# Substitutions in a minibinder against a Burkholderia transporter

The target was a transporter from Burkholderia sp. WAC0059, possibly just one domain of it.

Target sequence: MSSAQASGNSATPTRSTGRYVDDKTISTKIDAEFLADTDLKSDGIKVRTYKGVVTLSGHATSQDQIDTAVEKAHTVDGVKAVRNRMKIARTDEGNAD

Starting binder sequence: SEAEIREVYRILQELFYKLAEKYEGNESAMRKVFRIYKIGKYLLFILSEDDLREFRQILEKGVRTGDLREVVKEFVEFVRRNLQ

This is the structural model for those sequences.
């Protein structure tokens, strides 16, 4: 039972076959990519997808974080466009105010 | 099956409560815990029986260890492998 790749393809049609990827799957993949980024404070970023257009909203700590989040969203299959609606919030990273 | 989905959902809830208790007061960790829960709920909706068994094993390990870093790692790897 260790062949996950073959198991994934024999599964119930999840809209994940590559020809049509539903919006919720896209959002979930992006959520996982944000979960993976230990150096990015992406915890405040919200992900919504409609007809392949991803909207990123919520709060980012810097423009660099915004750019990185947009870039990561574009890496996910099925994404047609990424719209940035994030705002840069004042943050207490490193206790610096 | 529906019975398997219900059991895996119960284990996901158990994982959530264990991590939430362990990391209470750590805002960044708790946000990751909530994101894990969100991802997990969607996976239950879409996974095949074979993938659901693999997912169950990941959840059971997380309940045993209570190790957020390891749960994050395994969730990310699982999503990358199993969602196309």
């Amino acid at each position: 039972m260790s062949s996950a790749q073959a198991s994934g393809n024999s599964a119930t049609p999840t809209r994940s076959t590559g020809r049509y990827v539903d919006d919720k799957t896209i959002s979930t993949k992006i959520d996982a990519e944000f979960l993976a980024d230990t150096d990015l404070k992406s915890d405040g970023i919200k992900v919504r997808t409609y007809k392949g257009v991803v909207t990123l909203s919520g709060h980012a700590t810097s423009q660099d974080q915004i750019d990185t989040a947009v870039e990561k969203a574009h890496t996910v299959d099925g994404v047609k466009a990424v719209r940035n609606r994030m705002k840069i919030a004042r943050t207490d990273e490193g206790n610096a105010d | 099956s529906e019975a398997e989905i219900r059991e895996v959902y119960r284990i996901l809830q158990e994982l959530f409560y264990k991590l939430a208790e362990k990391y209470e007061g750590n805002e960044s960790a708790m946000r990751k815990v909530f994101r894990i829960y969100k991802i997990g709920k969607y996976l239950l909706f879409i996974l095949s029986e074979d993938d659901l068994r693999e997912f169950r094993q990941i959840l059971e390990k997380g309940v045993r260890t209570g190790d957020l870093r390891e749960v994050v790692k395994e969730f990310v790897e699982f999503v990358r492998r199993n969602l196309q």

Every structure and outcome below came from computational prediction, not from a lab measurement.

## Trial 1: S28M+R35M

Both substitutions put methionine on the binder's second helix. S28 had hydrogen-bonded to target D43. R35 had rested against target D31 and L35, forming a salt bridge with D31 and hydrogen bonds to the backbone of S42 and I45. The S28M+R35M variant was expected to bind more strongly than the starting binder, and it became the working design.

The binder shifted on the target. M35 lay against target D31, S42 and D43, while M28 only grazed T38. Binder R31 took over from K32 as the salt-bridge partner of target D43, and binder K38 picked up the backbone of target I45. Flexible, uncharged methionines may have allowed a better fit, but neither could be credited alone.

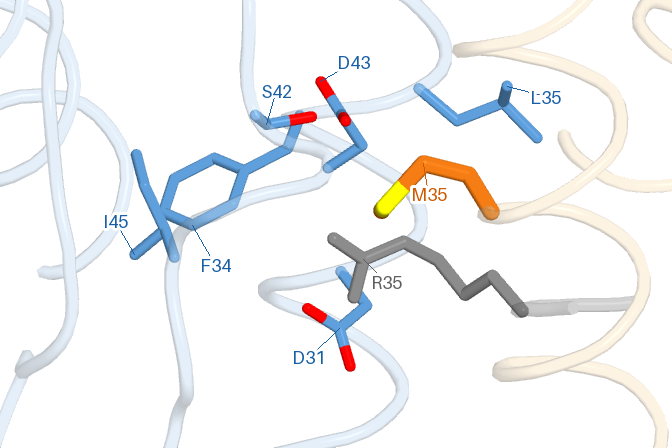
R35M, with the old side chain in gray, the new one in orange, and target D31, F34, L35, S42, D43 and I45 in blue. In every panel, a dashed line is a polar contact in that particular model; the text counts only contacts that most of the models share.

## Trial 2: R31S

Binder R31, also on helix 2, had contacted target K41 and D43 and formed a salt bridge with the latter. Serine here tended to improve predicted binding, so R31S joined the working design.

S31 kept both neighbors and hydrogen-bonded to the target's D43 side chain and to the backbone of S42 and D43. Binder E27 gained a salt bridge with target K41, and binder M28 reached target D39. The short side chain probably let this target loop settle closer, which would have outweighed the lost charge pair.

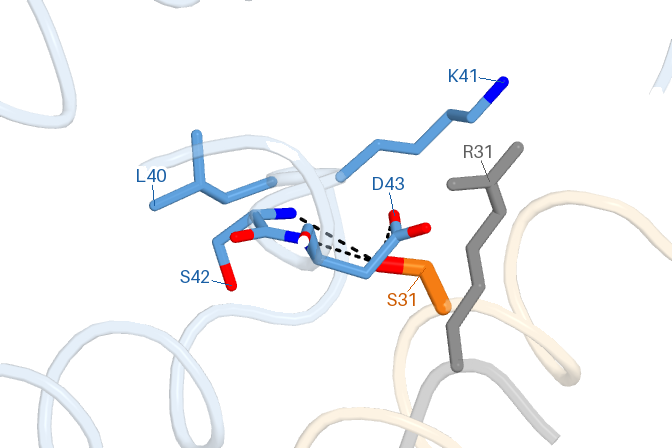
R31S beside target L40, K41, S42 and D43.

## Trial 3: E49Y+Q84S

Binder E49, on helix 3, had no lasting contact with the target, and the C-terminal Q84 only brushed target T25 and K29. Applied to the working design, E49Y+Q84S was predicted to be neutral for binding and was not kept.

Y49 found no partner either, and S84 just skimmed target K29. Both positions seemed too peripheral for these changes to matter.

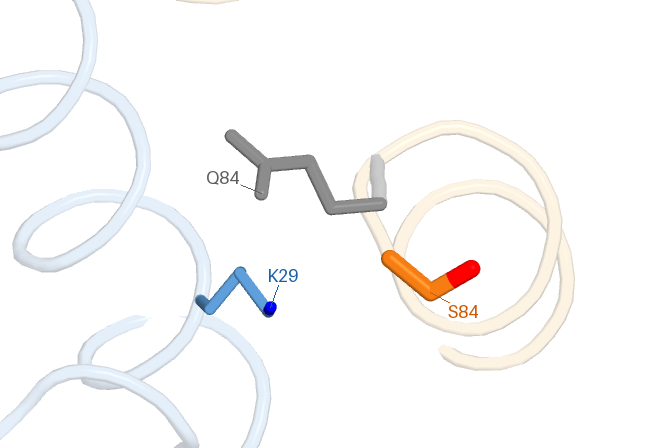
Q84S near target K29, with the old binder overlaid on the new pose.

## Trial 4: E24R

This substitution reversed the charge of binder E24, a loop residue with no consistent target contact. The variant's predicted affinity was maintained, and the working design stayed as it was.

R24 did not engage the target, so the new charge presumably had nothing close enough to pair with.

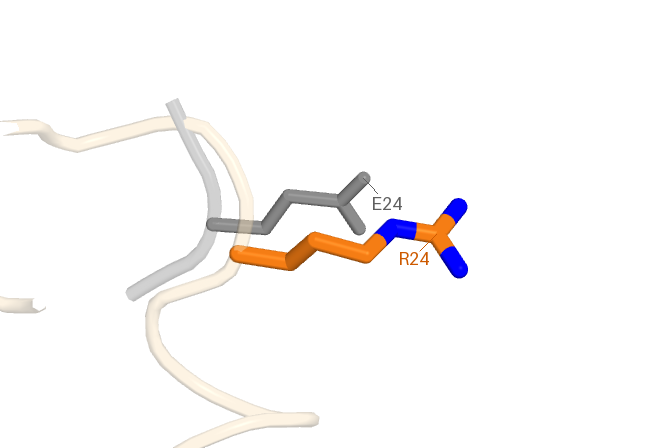
E24R, with no target residue near enough to be drawn.

## Trial 5: M28I

In the working design, binder M28 lay along target D39, L40 and K41. When M28I was modeled, the complex was destabilized, so methionine stayed.

I28 made only glancing contact with target T38, D39 and K41. Binder S31 lost its hydrogen bonds to target D43, and binder M35 lost contact with that same residue. New contacts from binder I39 and Y42 to target T28 and T25 did not compensate. Isoleucine is hydrophobic too, but it is shorter and branches near the backbone, so it probably could not follow the loop as methionine did.

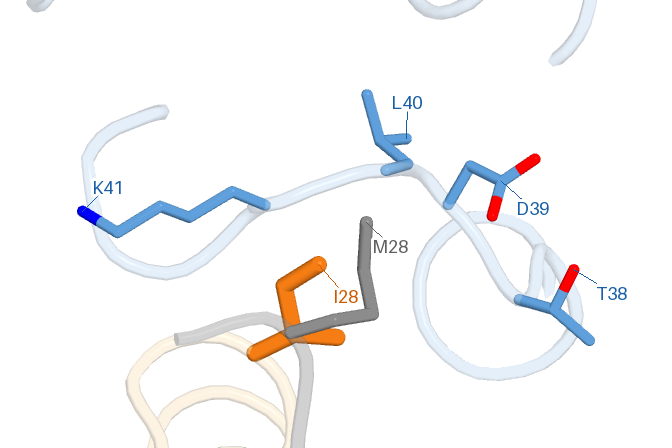
M28I beside target T38, D39, L40 and K41.

## Trial 6: M28N+L83A

Binder M28 had covered target D39 through K41. L83, in the binder's tail, had nestled against target T25, T28 and K29, with its backbone hydrogen-bonded to K29. With M28N+L83A, the binder ended up with worse predicted binding than the working design, and both were dropped.

N28 hardly reached target K41, while A83 held on to target K29 alone. Binder S31 and K32 also lost hydrogen bonds to the target backbone, at D43 and at L35 and D37 respectively. Both substitutions removed nonpolar surface, a plausible cause, though their shares could not be separated.

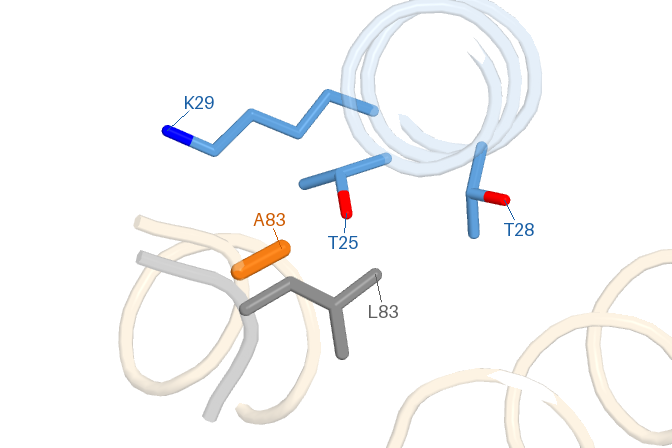
L83A beside target T25, T28 and K29.

## Trial 7: L47Y

Binder L47 sat in the loop after helix 2, without a regular partner on the target. The L47Y variant was expected to bind on par with the working design and was not carried forward.

Y47 likewise stayed out of the interface. A hydrogen bond appeared between binder Y42 and target T25, with no evident benefit.

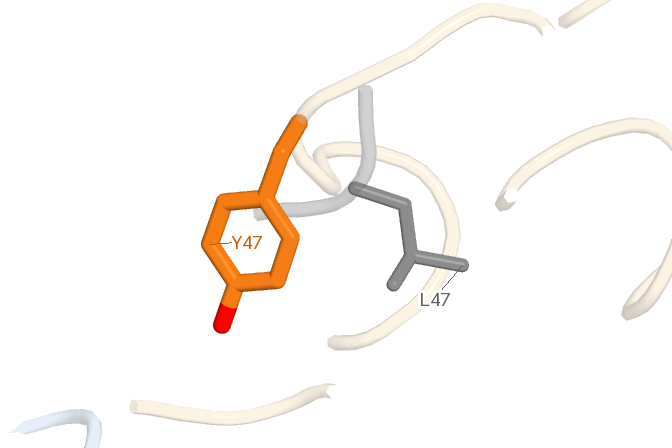
L47Y, with the old binder overlaid on the new pose and no target residue close enough to show.

## Trial 8: V79D

Binder V79, on helix 4, had leaned against target K29 and A32. Aspartate here tended to worsen predicted binding, and valine was retained.

D79 still touched target A32 but lost K29, forming no salt bridge despite the opposite charges. Valine had likely been using the lysine's hydrocarbon stem, and a carboxylate in that nonpolar spot would give up water for little return.

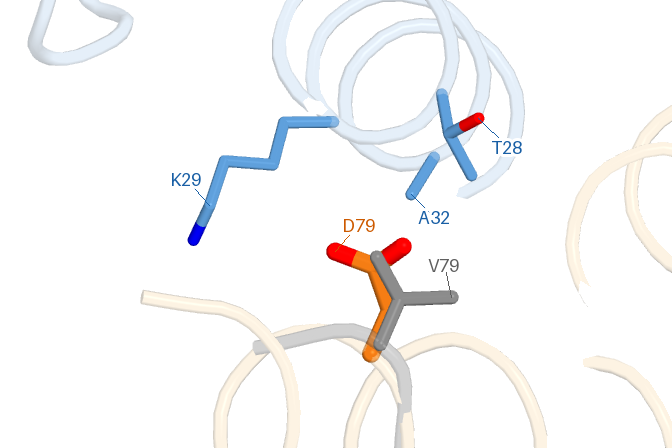
V79D facing target T28, K29 and A32.

## Trial 9: V76S

One helical turn earlier, binder V76 had sat against target L35 and A36. V76S was predicted to be strongly detrimental to binding compared with the working design, and it was rejected.

S76 kept target A36 but no longer reached L35. Binder helix 2 loosened too, as M35 lost its packing with target S42 and D43, and K38 with target D31. The small polar side chain probably opened a hydrophobic cluster around target L35 that helped position both binder helices.

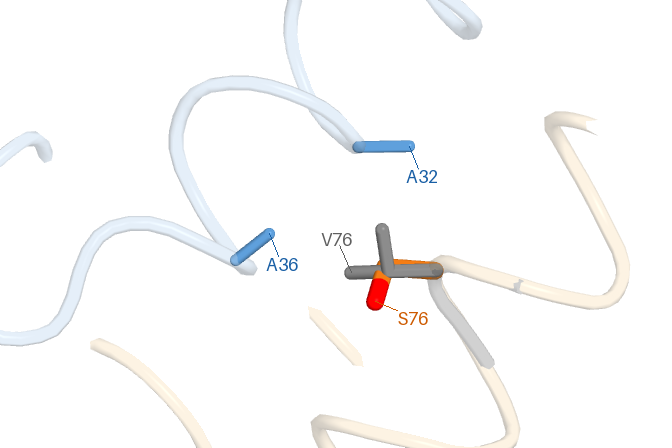
V76S near target A32 and A36, with the old binder overlaid on the new pose.

## Trial 10: F45L

Binder F45, toward the end of helix 2, had made no persistent contact with the target. The F45L variant's computed affinity decreased, so the working design kept phenylalanine.

L45 made none either, although binder K38 lost its packing against target D31. The contacts did not really explain this result, and an indirect effect on the helix was only a possibility.

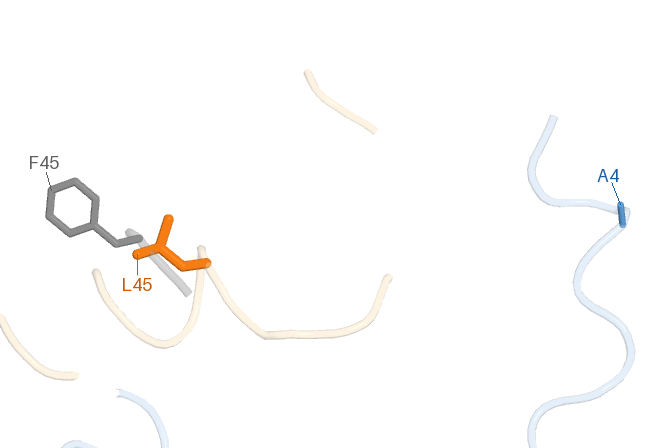
F45L with target A4.

## Trial 11: Y42Q

Binder Y42, on helix 2, had rested against target K24. When Y42Q was modeled, the complex was stabilized, and the substitution entered the working design.

Q42 lay against target T28 and hydrogen-bonded to both T28 and D31. A glutamine amide can donate and accept hydrogen bonds, which probably suited this hydroxyl and carboxylate pair better than the bulky ring had.

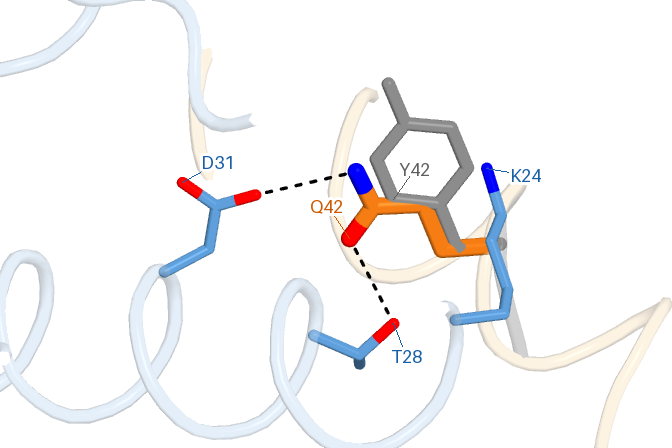
Y42Q beside target K24, T28 and D31.

## Trial 12: E24R

E24R came up again, now with Q42 in place and binder E24 still lacking a stable target contact. The binder ended up with about the same predicted binding as the working design, so E24 stayed.

R24 again found no partner, suggesting that the change at binder position 42 had not brought this loop into play.

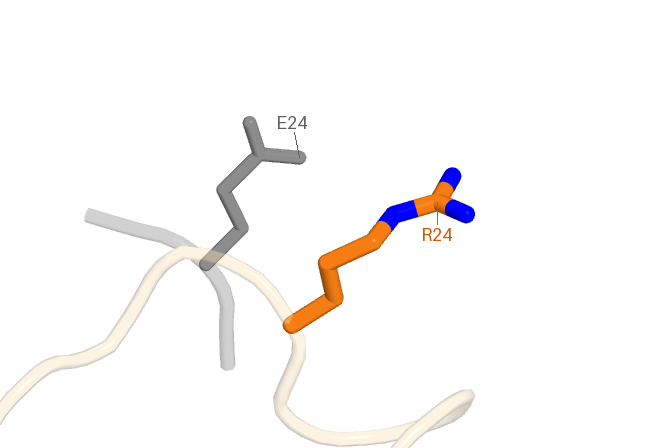
E24R, with no target residue within drawing distance.

## Trial 13: F34N

Binder F34, on helix 2, had only grazed target D43. The F34N variant was expected to bind about as strongly as the working design and was not adopted.

N34 met target D43 more fully and hydrogen-bonded to it, while binder F45 gained contact with target K24. A hydrogen bond at the rim of an interface competes with water, which may be why this one brought no net gain.

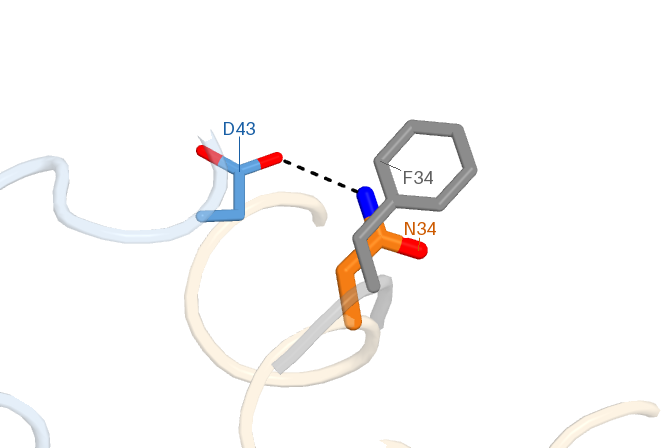
F34N next to target D43.

## Trial 14: S48N

Binder S48, in the loop before helix 3, had no sustained contact with the target. Asparagine here tended to leave predicted binding alone, and the working design was unchanged.

N48 formed no reliable contact either, as might be expected of a swap between small polar residues outside the binding face.

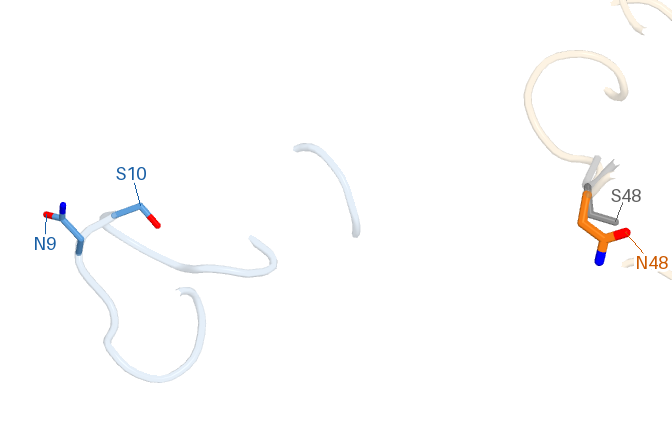
S48N with target N9 and S10.

## Trial 15: Q84N

The binder's terminal Q84 had lightly touched target K29. Applied to the working design, Q84N was predicted to be neutral for binding and was left out.

N84 made the same faint contact. Shortening an amide side chain at a probably mobile chain end seemed to change little.

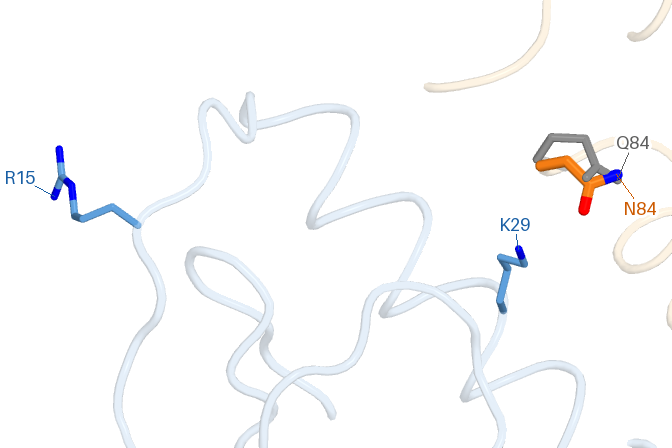
Q84N with target R15 and K29.

## Trial 16: V72I+Q84N

Binder V72, on helix 4, had pressed against target L35, while Q84 had skimmed target K29. The V72I+Q84N variant's predicted affinity was maintained relative to the working design, and neither substitution was kept.

I72 still contacted target L35, N84 now hydrogen-bonded to target K29, and binder K32 gained a hydrogen bond to the backbone of target F34. Since Q84N alone had been neutral, the extra carbon at position 72 appeared to be tolerated without adding anything.

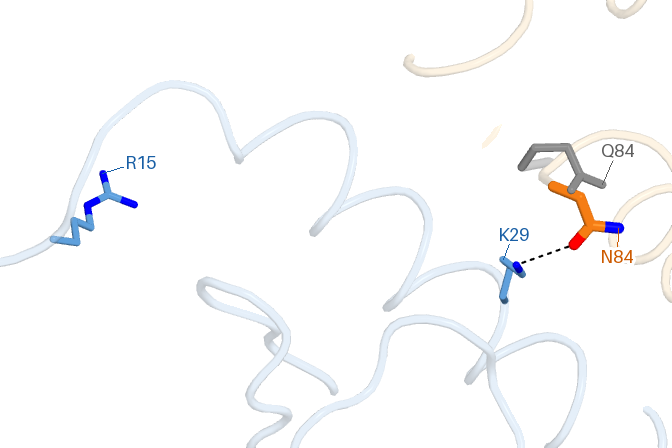
Q84N in the double variant, with target R15 and K29.

## The final design and what the target wanted

The best design overall was the one from trial 11, carrying S28M+R31S+R35M+Y42Q. It was predicted to bind far better than the starting binder, and its interface was modeled with confidence.

Final binder sequence: SEAEIREVYRILQELFYKLAEKYEGNEMAMSKVFMIYKIGKQLLFILSEDDLREFRQILEKGVRTGDLREVVKEFVEFVRRNLQ

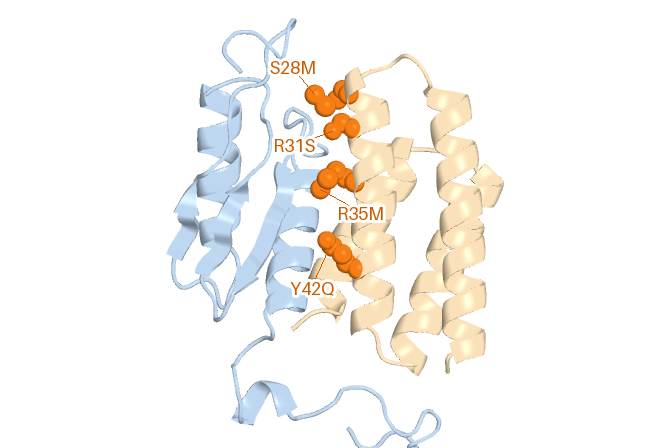
The whole final complex, with the target in pale blue, the binder in pale orange and the side chains that differ from the start as orange spheres.

The predictions favored a hydrophobic face against the target helix. Binder I36, I39, V72 and V76 surrounded target L35, while binder L43, I46, V79 and L83 covered the stretch from target K24 to A32. Isoleucine was tolerated at 72, but aspartate at 79 weakened predicted binding and serine at 76 weakened it greatly. Polar partners lined this face: binder Q42 offered an amide to target T28 and D31, and binder K38 and R80 paired with target D31 and E33 respectively.

At the target loop from D37 to D43, the predictions favored a long, flexible methionine at binder position 28 and a small, hydrogen-bonding serine at 31. Binder M35 lay alongside, though it was never tested alone. Binder K32 bonded to the target backbone, and binder E27 paired with target K41.

The models argued against isoleucine at binder position 28, shortening 28 and 83 together, returning to the bulkier R31 or Y42, and, for unclear reasons, leucine at 45. The substitutions tried at 24, 34, 47, 48, 49 and 84 brought no predicted gain, even when they added a hydrogen bond.